How can one binder accommodate oily side chains, charged groups and exposed backbone on a single surface? That is the problem posed by a patch of strands and loops on a minor capsid protein from Eubacterium. The binder is a nanobody with three binding loops, CDR1 to CDR3. All structures and binding effects here are computed, not measured.

Target: MENDLIAYIAEHVPALKDKIKPVYTSELEQPSMVYGTTPMTTGVVNQTQLNLKILAKDYDACKAMIDAVICALDMSSDMTYRLYRGIRFRATLAGGGEPVAPEAGGSEYFEATLYFIINWRKRNVTG

Starting binder: QGQLVESGGGLVQPGGSLRLSCADAGDFFFFYSMAWYRQAPGKERELVARINILGGTYYADFVKGRFTISRDNAKSTLYLQMNSLKPEDTAMYYCARLETTPRGERYYYWGQGTRVTVSA

Predicted starting complex, target first:
Amino acid sequence: MENDLIAYIAEHVPALKDKIKPVYTSELEQPSMVYGTTPMTTGVVNQTQLNLKILAKDYDACKAMIDAVICALDMSSDMTYRLYRGIRFRATLAGGGEPVAPEAGGSEYFEATLYFIINWRKRNVTG
Amino acid sequence: QGQLVESGGGLVQPGGSLRLSCADAGDFFFFYSMAWYRQAPGKERELVARINILGGTYYADFVKGRFTISRDNAKSTLYLQMNSLKPEDTAMYYCARLETTPRGERYYYWGQGTRVTVSA
């Protein structure tokens, strides 16, 4: 599931291609976005929280990436599920999306966090 | 989110060393910038050091190279190595996780603290 979601994002936000890393790896060199997931419910349809953190060098770059990711993933106004690789999913924005400036004397990066609720199931296609 | 639990405090002589640890019970330890703060009796909490998710660090001026903040992703643990300790370093030391509201407002989630006492 995670690999399919990340591939989907990279396909629809080309600026992030090869720049998305999971947060539980020590390999954080030069990412533009990191991610992690929290399972919420399981069943016929699984529900998973997808947490995304965008890293950008200035406010405008951060805001542009926020907008691009929301445009690619937020399906709040569209009730259809997307078929992509091994899953059938629908993502809705649950919160976040405001850039946070670096603290004085701290990180040189603007950060933004996006939370999506992913309703998904494995694709049961034979053929 | 998971609780933050500090350990490693204690009584130490001037010039001595201590290593503080902060274990994060949550699933997203390294999604957050992390910090150490301290509070001496009758004073406000003050920043000691910060470390971001890319490993970038920031130290308060009073640290002057004596302390080192680090993190271990595999163990979900934040560290503070404190060397050349002085009596003025006596304080309660707090681990903090920098969190953000949906509106972009920053706040810290605090641990319970571990006491450091530097005296002869």

Numbering is sequential along each chain, not by an antibody scheme. Residues are the binder's unless assigned to the target. Each step mutates the parent, the best design so far, which stays in place unless a variant surpasses it.

Problem 1. Does Phe31Leu/Tyr58Leu bind the target more tightly than the parent?

Solution. No, predicted binding is weaker. Phe31 in CDR1 nestles among target residues including Val34, Tyr35 and Lys53, while Tyr58 in CDR2 covers target Gly105. The variant cannot be placed reliably, and the loss of either aromatic ring could be responsible.

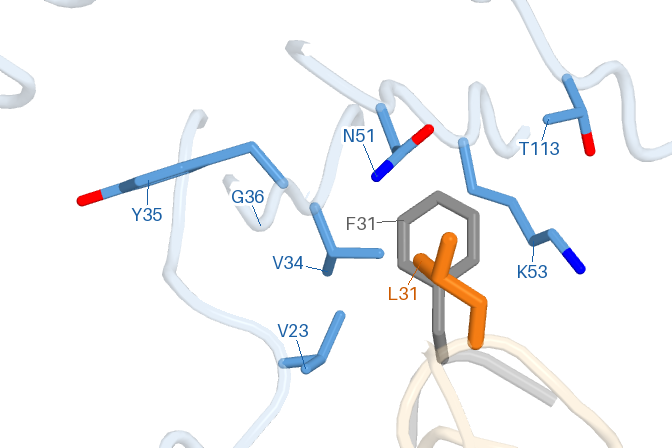
Phe31Leu near target Val34, Tyr35 and Lys53, with the old side chain gray, the new one orange and target residues blue. In every panel, a dashed line is a polar contact in that particular model; the text goes by what most predictions agree on, which may be fewer bonds.

Problem 2. We need a binder at least as good as the parent. Does Ile53Tyr clear that bar?

Solution. No, it is predicted to fall short. Ile53 in CDR2 rests against target Lys53 and Leu55. Tyrosine may fit this spot less well than a compact aliphatic group, though no dependable structure shows how.

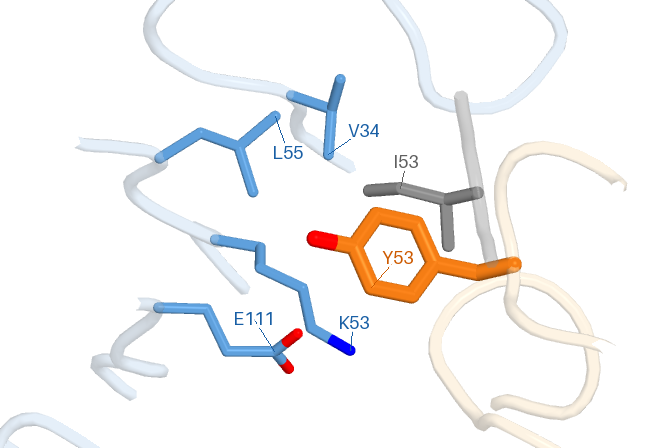
Ile53Tyr beside target Lys53 and Leu55.

Problem 3. How does Arg106Lys change binding?

Solution. It leaves predicted binding about the same, so arginine stays. Both residues at this CDR3 position touch target Val100, hydrogen-bond to the target's Ala101 backbone and form a salt bridge with its Glu103. A long, positive side chain of either kind seems sufficient.

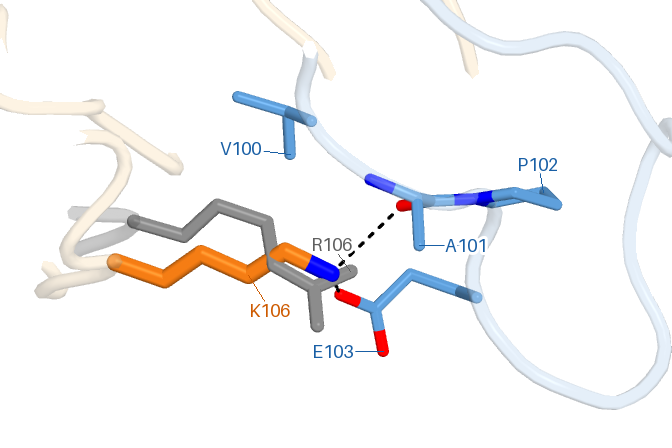
Arg106Lys beside target Val100, Ala101 and Glu103.

Problem 4. Is Phe28Asn/Ile53Asp worse at binding than the parent?

Solution. Yes, it is predicted to be worse. Phe28 in CDR1 lies over target Gly36, Thr38 and Asn51, and Ile53 meets target Lys53 and Leu55. Both mutations trade oily surface for polar groups that are costly to bury, but the variant's placement is uncertain and neither can be singled out.

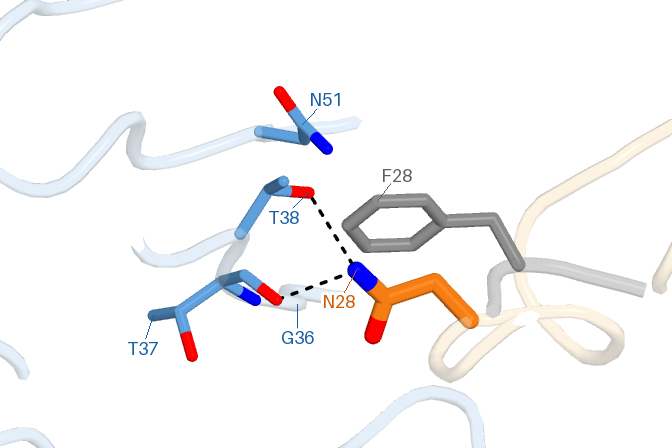
Phe28Asn near target Gly36, Thr38 and Asn51.

Problem 5. Does Tyr108Arg bind more tightly or more loosely than the parent?

Solution. More tightly, by prediction, and it becomes the parent. Tyr108 in CDR3 only grazes target Glu103, whereas arginine forms a salt bridge with it, a plausible source of the gain. Contacts also shift elsewhere: Thr100 gains a hydrogen bond to target Glu111, and Pro102 a backbone bond to target Glu98.

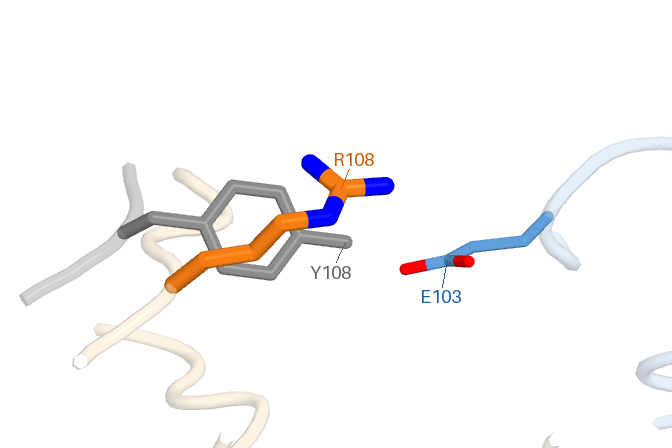
Tyr108Arg beside target Glu103.

Problem 6. Does Phe28Asn/Tyr58Asn bind more tightly than the parent?

Solution. No, modelled binding is weaker. Asn28 hydrogen-bonds to target Thr38 but gives up the ring's coverage of target Gly36 through Thr38. Asn58 still touches target Gly105 and adds a bond to its backbone. The new bonds apparently fail to offset the losses, which include the bond from Thr100 to target Glu111.

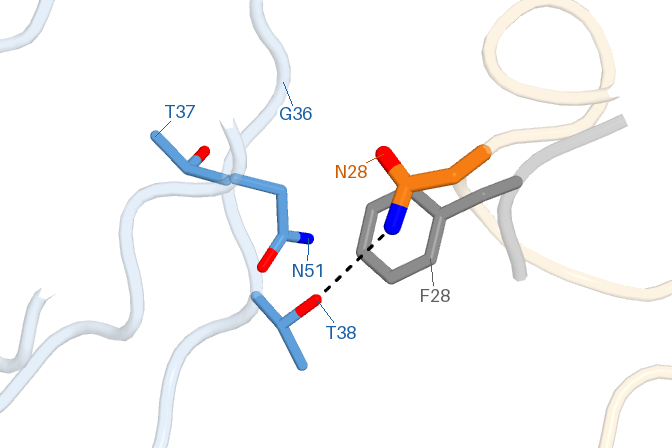
Phe28Asn near target Gly36, Thr37 and Thr38.

Problem 7. Is Phe31Tyr/Arg103Ser at least as good as the parent?

Solution. No, it falls far short in the prediction, with no reliable placement. Arg103 in CDR3 merely brushes target Glu98, while Phe31 is surrounded by target strand residues. Burying a hydroxyl there could be costly, but the paired mutations leave the cause open.

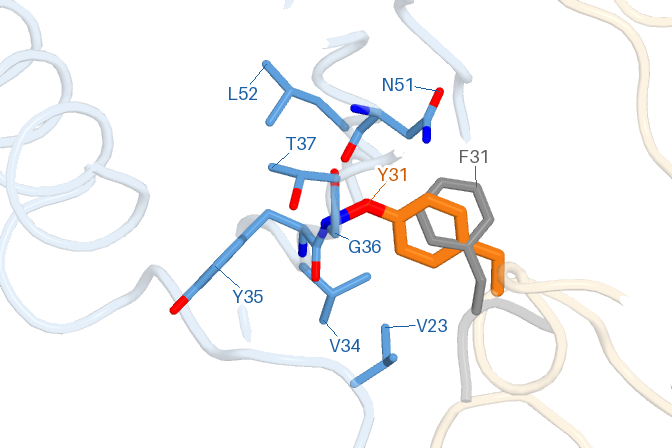
Phe31Tyr among target Val34, Tyr35, Asn51 and Leu52.

Problem 8. What does Phe31Leu alone do to binding?

Solution. It sharply erodes predicted binding. Phe31 contacts target Val34, Tyr35 and Asn51 through Lys53, and the leucine variant has no trustworthy bound arrangement. Since leucine is also oily, the ring's size and flatness probably matter.

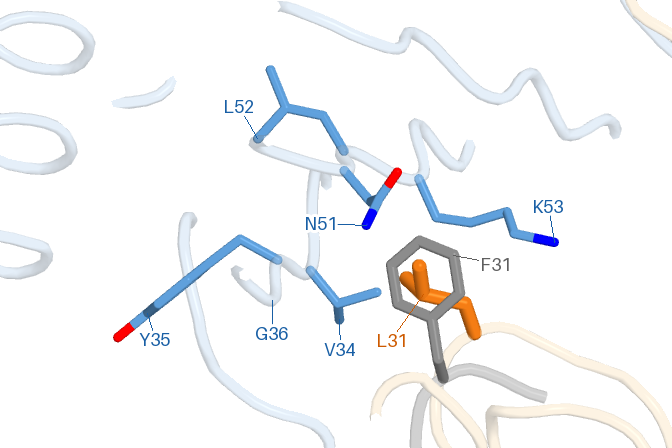
Phe31Leu among target Val34, Tyr35, Asn51 and Lys53.

Problem 9. Is Gly104Phe a worse binder than the parent?

Solution. Yes, far worse by prediction. Gly104 in CDR3 makes only glancing contact with target Glu98 and Val100, too little to explain the loss. The loop may need glycine's flexibility or small size, though the variant's geometry is uncertain.

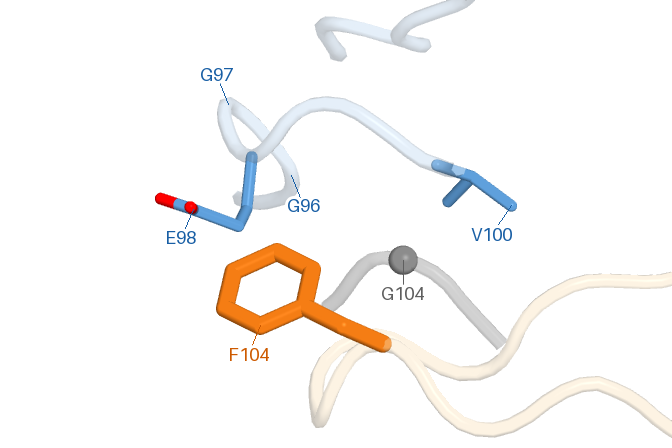
Gly104Phe near target Glu98 and Val100.

Problem 10. Does Leu98Ile/Thr100Val tighten or loosen binding?

Solution. It tightens predicted binding, and both CDR3 mutations carry forward. Ile98 skims target Glu103, where leucine had no steady contact. The binder's Val100 keeps threonine's contact with target Val100 and its backbone bond to target Thr113, but leans against target Glu111 instead of hydrogen-bonding to it. Isoleucine and valine favor extended backbones and might steady the loop. Some contacts vanish elsewhere, however, and neither mutation can claim the credit alone.

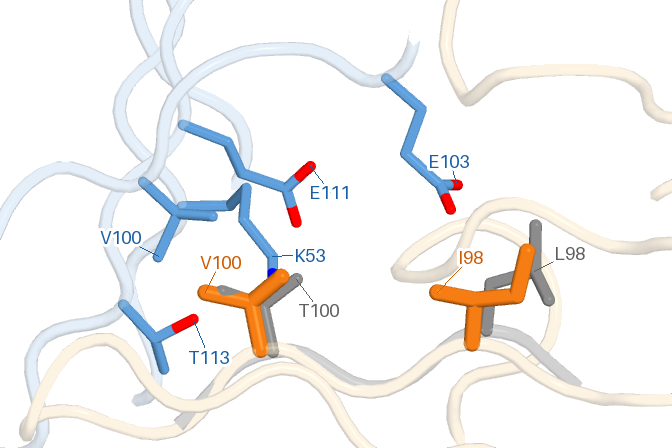
Leu98Ile/Thr100Val near target Val100, Glu103, Glu111 and Thr113.

Problem 11. Does Asn52Arg bind more tightly than the parent?

Solution. No, computed binding is much weaker. Asn52 in CDR2 hydrogen-bonds to the target's Ser107 backbone and touches its Tyr109. Arginine is probably too long for that close fit, though the variant cannot be positioned with confidence.

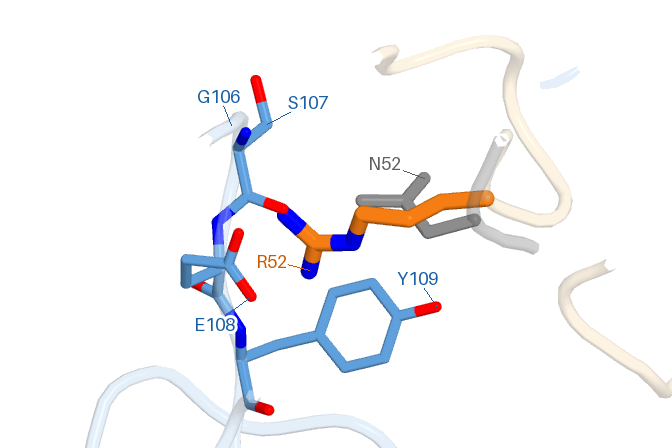
Asn52Arg, laid onto the parent's pose, near target Ser107 and Tyr109.

Problem 12. With the parent as the bar, does Glu105Ile clear it?

Solution. No, it is predicted to fall far short, and its placement is unresolved. Glu105 in CDR3 scarcely meets target Val100, so the contacts do not explain this result.

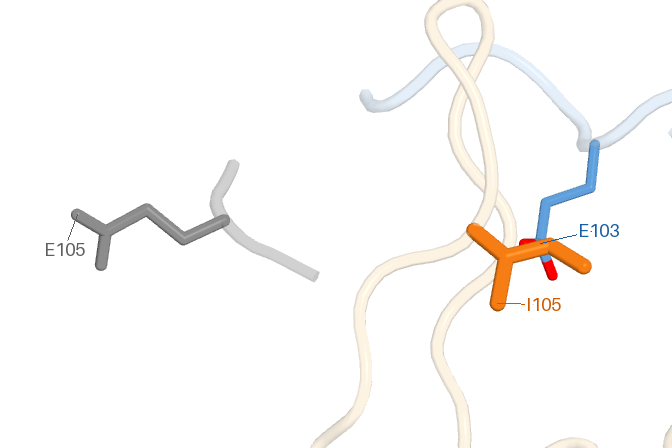
Glu105Ile, laid onto the parent's pose, with target Glu103.

Problem 13. How does Arg106Trp affect binding?

Solution. It greatly weakens predicted binding, leaving no convincing complex. Arg106 bonds to the target's Ala101 backbone and pairs with its Glu103. Tryptophan cannot form that salt bridge, and the earlier tolerance of lysine suggests that charge matters, although ring bulk may also hurt.

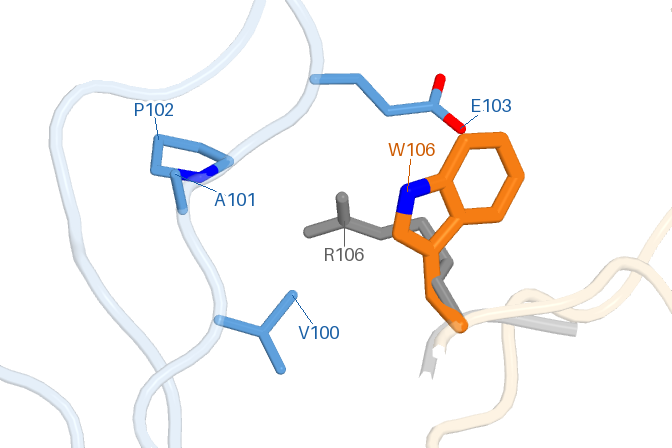
Arg106Trp beside target Ala101 and Glu103.

Problem 14. Is Tyr58Phe/Pro102Tyr worse than the parent?

Solution. Yes, it is predicted to be worse. Phe58 preserves the contact with target Gly105. In CDR3, Tyr102 still meets target Gly95, Gly96 and Tyr115, but loses proline's contact with target Thr113 and backbone bond to target Glu98. Arg106 also switches from target Glu103 to Glu111. This suggests a disturbed CDR3, without isolating either mutation.

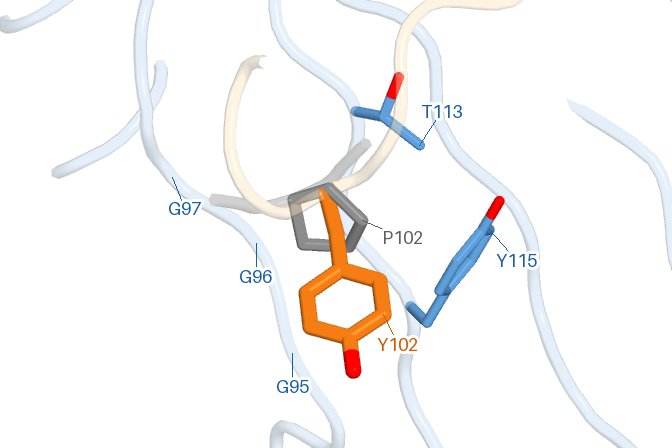
Pro102Tyr near target Gly95, Thr113 and Tyr115.

Problem 15. Does Ile98Asn hold the target more tightly or more loosely than the parent?

Solution. More loosely, according to the prediction. Both residues only brush target Glu103, so direct contacts offer little explanation. Isoleucine may instead support the binder's own loop.

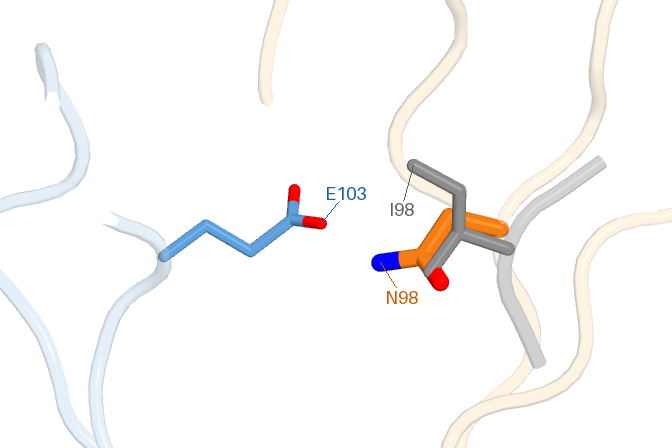
Ile98Asn near target Glu103.

Problem 16. Does Phe31Trp/Arg106Ala bind more tightly than the parent?

Solution. No, predicted binding is far weaker. Tryptophan enlarges the ring that sits against target Val34 and Tyr35, while alanine removes the charge paired with target Glu103. Either could be damaging, and no reliable structure distinguishes them.

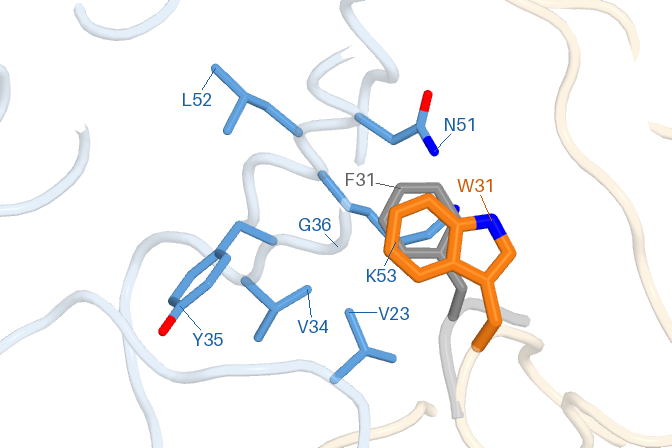
Phe31Trp among target Val34, Tyr35 and Lys53.

Problem 17. Does Phe28Asn/Pro102Arg at least match the parent?

Solution. No, its modelled binding falls short. Asn28 again exchanges ring contacts for a hydrogen bond to target Thr38. Arg102 stays against target Gly95 and Gly96 but loses target Thr113, Tyr115 and the backbone bond to Glu98. The binder's Val100 also loses its bond to target Thr113. Both mutations may contribute.

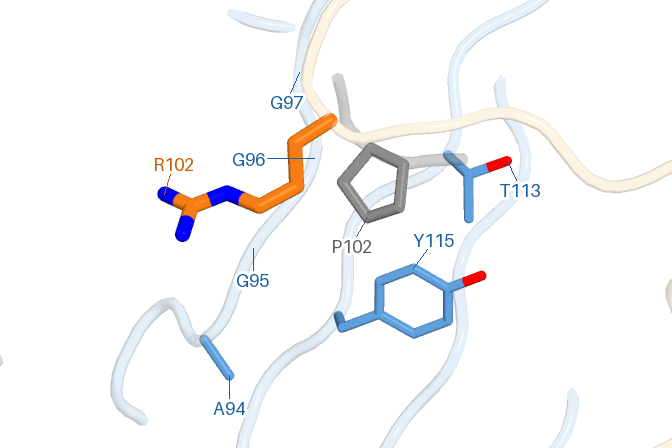
Pro102Arg near target Gly95, Gly96, Thr113 and Tyr115.

Problem 18. How does Phe28Trp/Phe30Ile change binding?

Solution. It boosts predicted binding, and both CDR1 mutations are kept. Trp28 retains contact with target Gly36 and Thr37 and extends to target Val23 and Asn51. Ile30 keeps target Val23 and adds target Thr25 and Leu28. Broader nonpolar coverage plausibly helps, though each mutation's share is unknown.

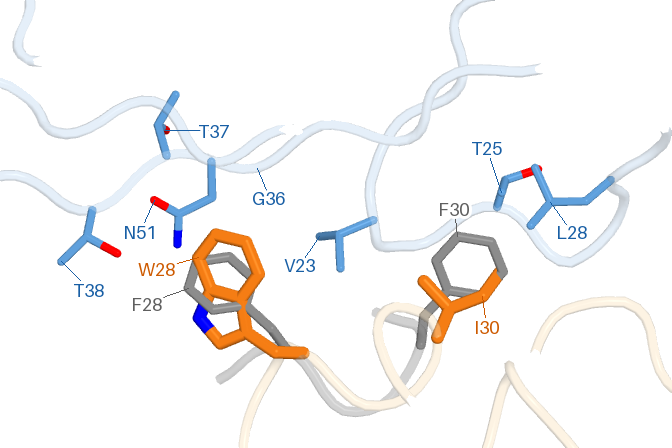
Phe28Trp/Phe30Ile near target Val23, Thr25, Leu28, Gly36 and Asn51.

The best design overall carries Phe28Trp/Phe30Ile/Leu98Ile/Thr100Val/Tyr108Arg. It is predicted to bind far better than the start, with moderate confidence in its modelled interface.

Final binder: QGQLVESGGGLVQPGGSLRLSCADAGDWFIFYSMAWYRQAPGKERELVARINILGGTYYADFVKGRFTISRDNAKSTLYLQMNSLKPEDTAMYYCARIEVTPRGERYRYWGQGTRVTVSA

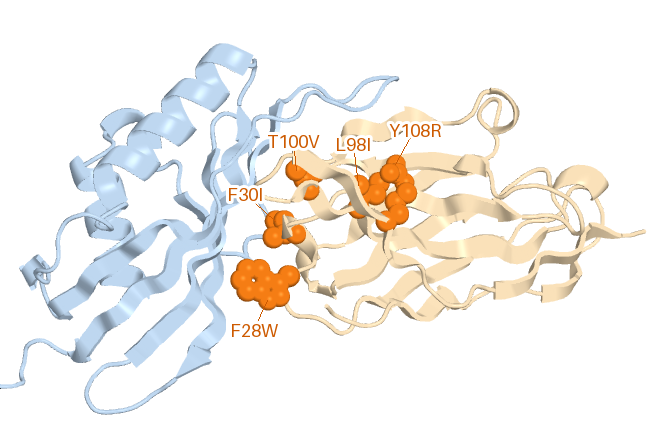
The final complex, with the target pale blue, the binder pale orange and side chains that differ from the start as orange spheres.

Against this target, the predictions favor a nonpolar CDR1: phenylalanine at 31 among the target's strands, and tryptophan at 28 together with isoleucine at 30 around target Val23. In CDR2, they favor compact, oily Ile53 against target Lys53 and Leu55, and short, polar Asn52 beside target Ser107. Around target Glu103 they favor positive charge, supplied by Arg108, arginine or lysine at 106, and Arg50, which is never varied here. In CDR3, the favored design pairs Ile98 with Val100 and keeps Pro102, the latter two making backbone bonds to target Thr113 and Glu98.

The predictions disfavor leucine at 31, asparagine at 98 and the bulky replacements tried at 52, 53 and 106. Variants that swap the ring at 28 for a hydrogen bond also fare poorly, though always alongside another mutation. Gly104 and Glu105 are best retained, since a residue that hardly meets the target is not necessarily free to change.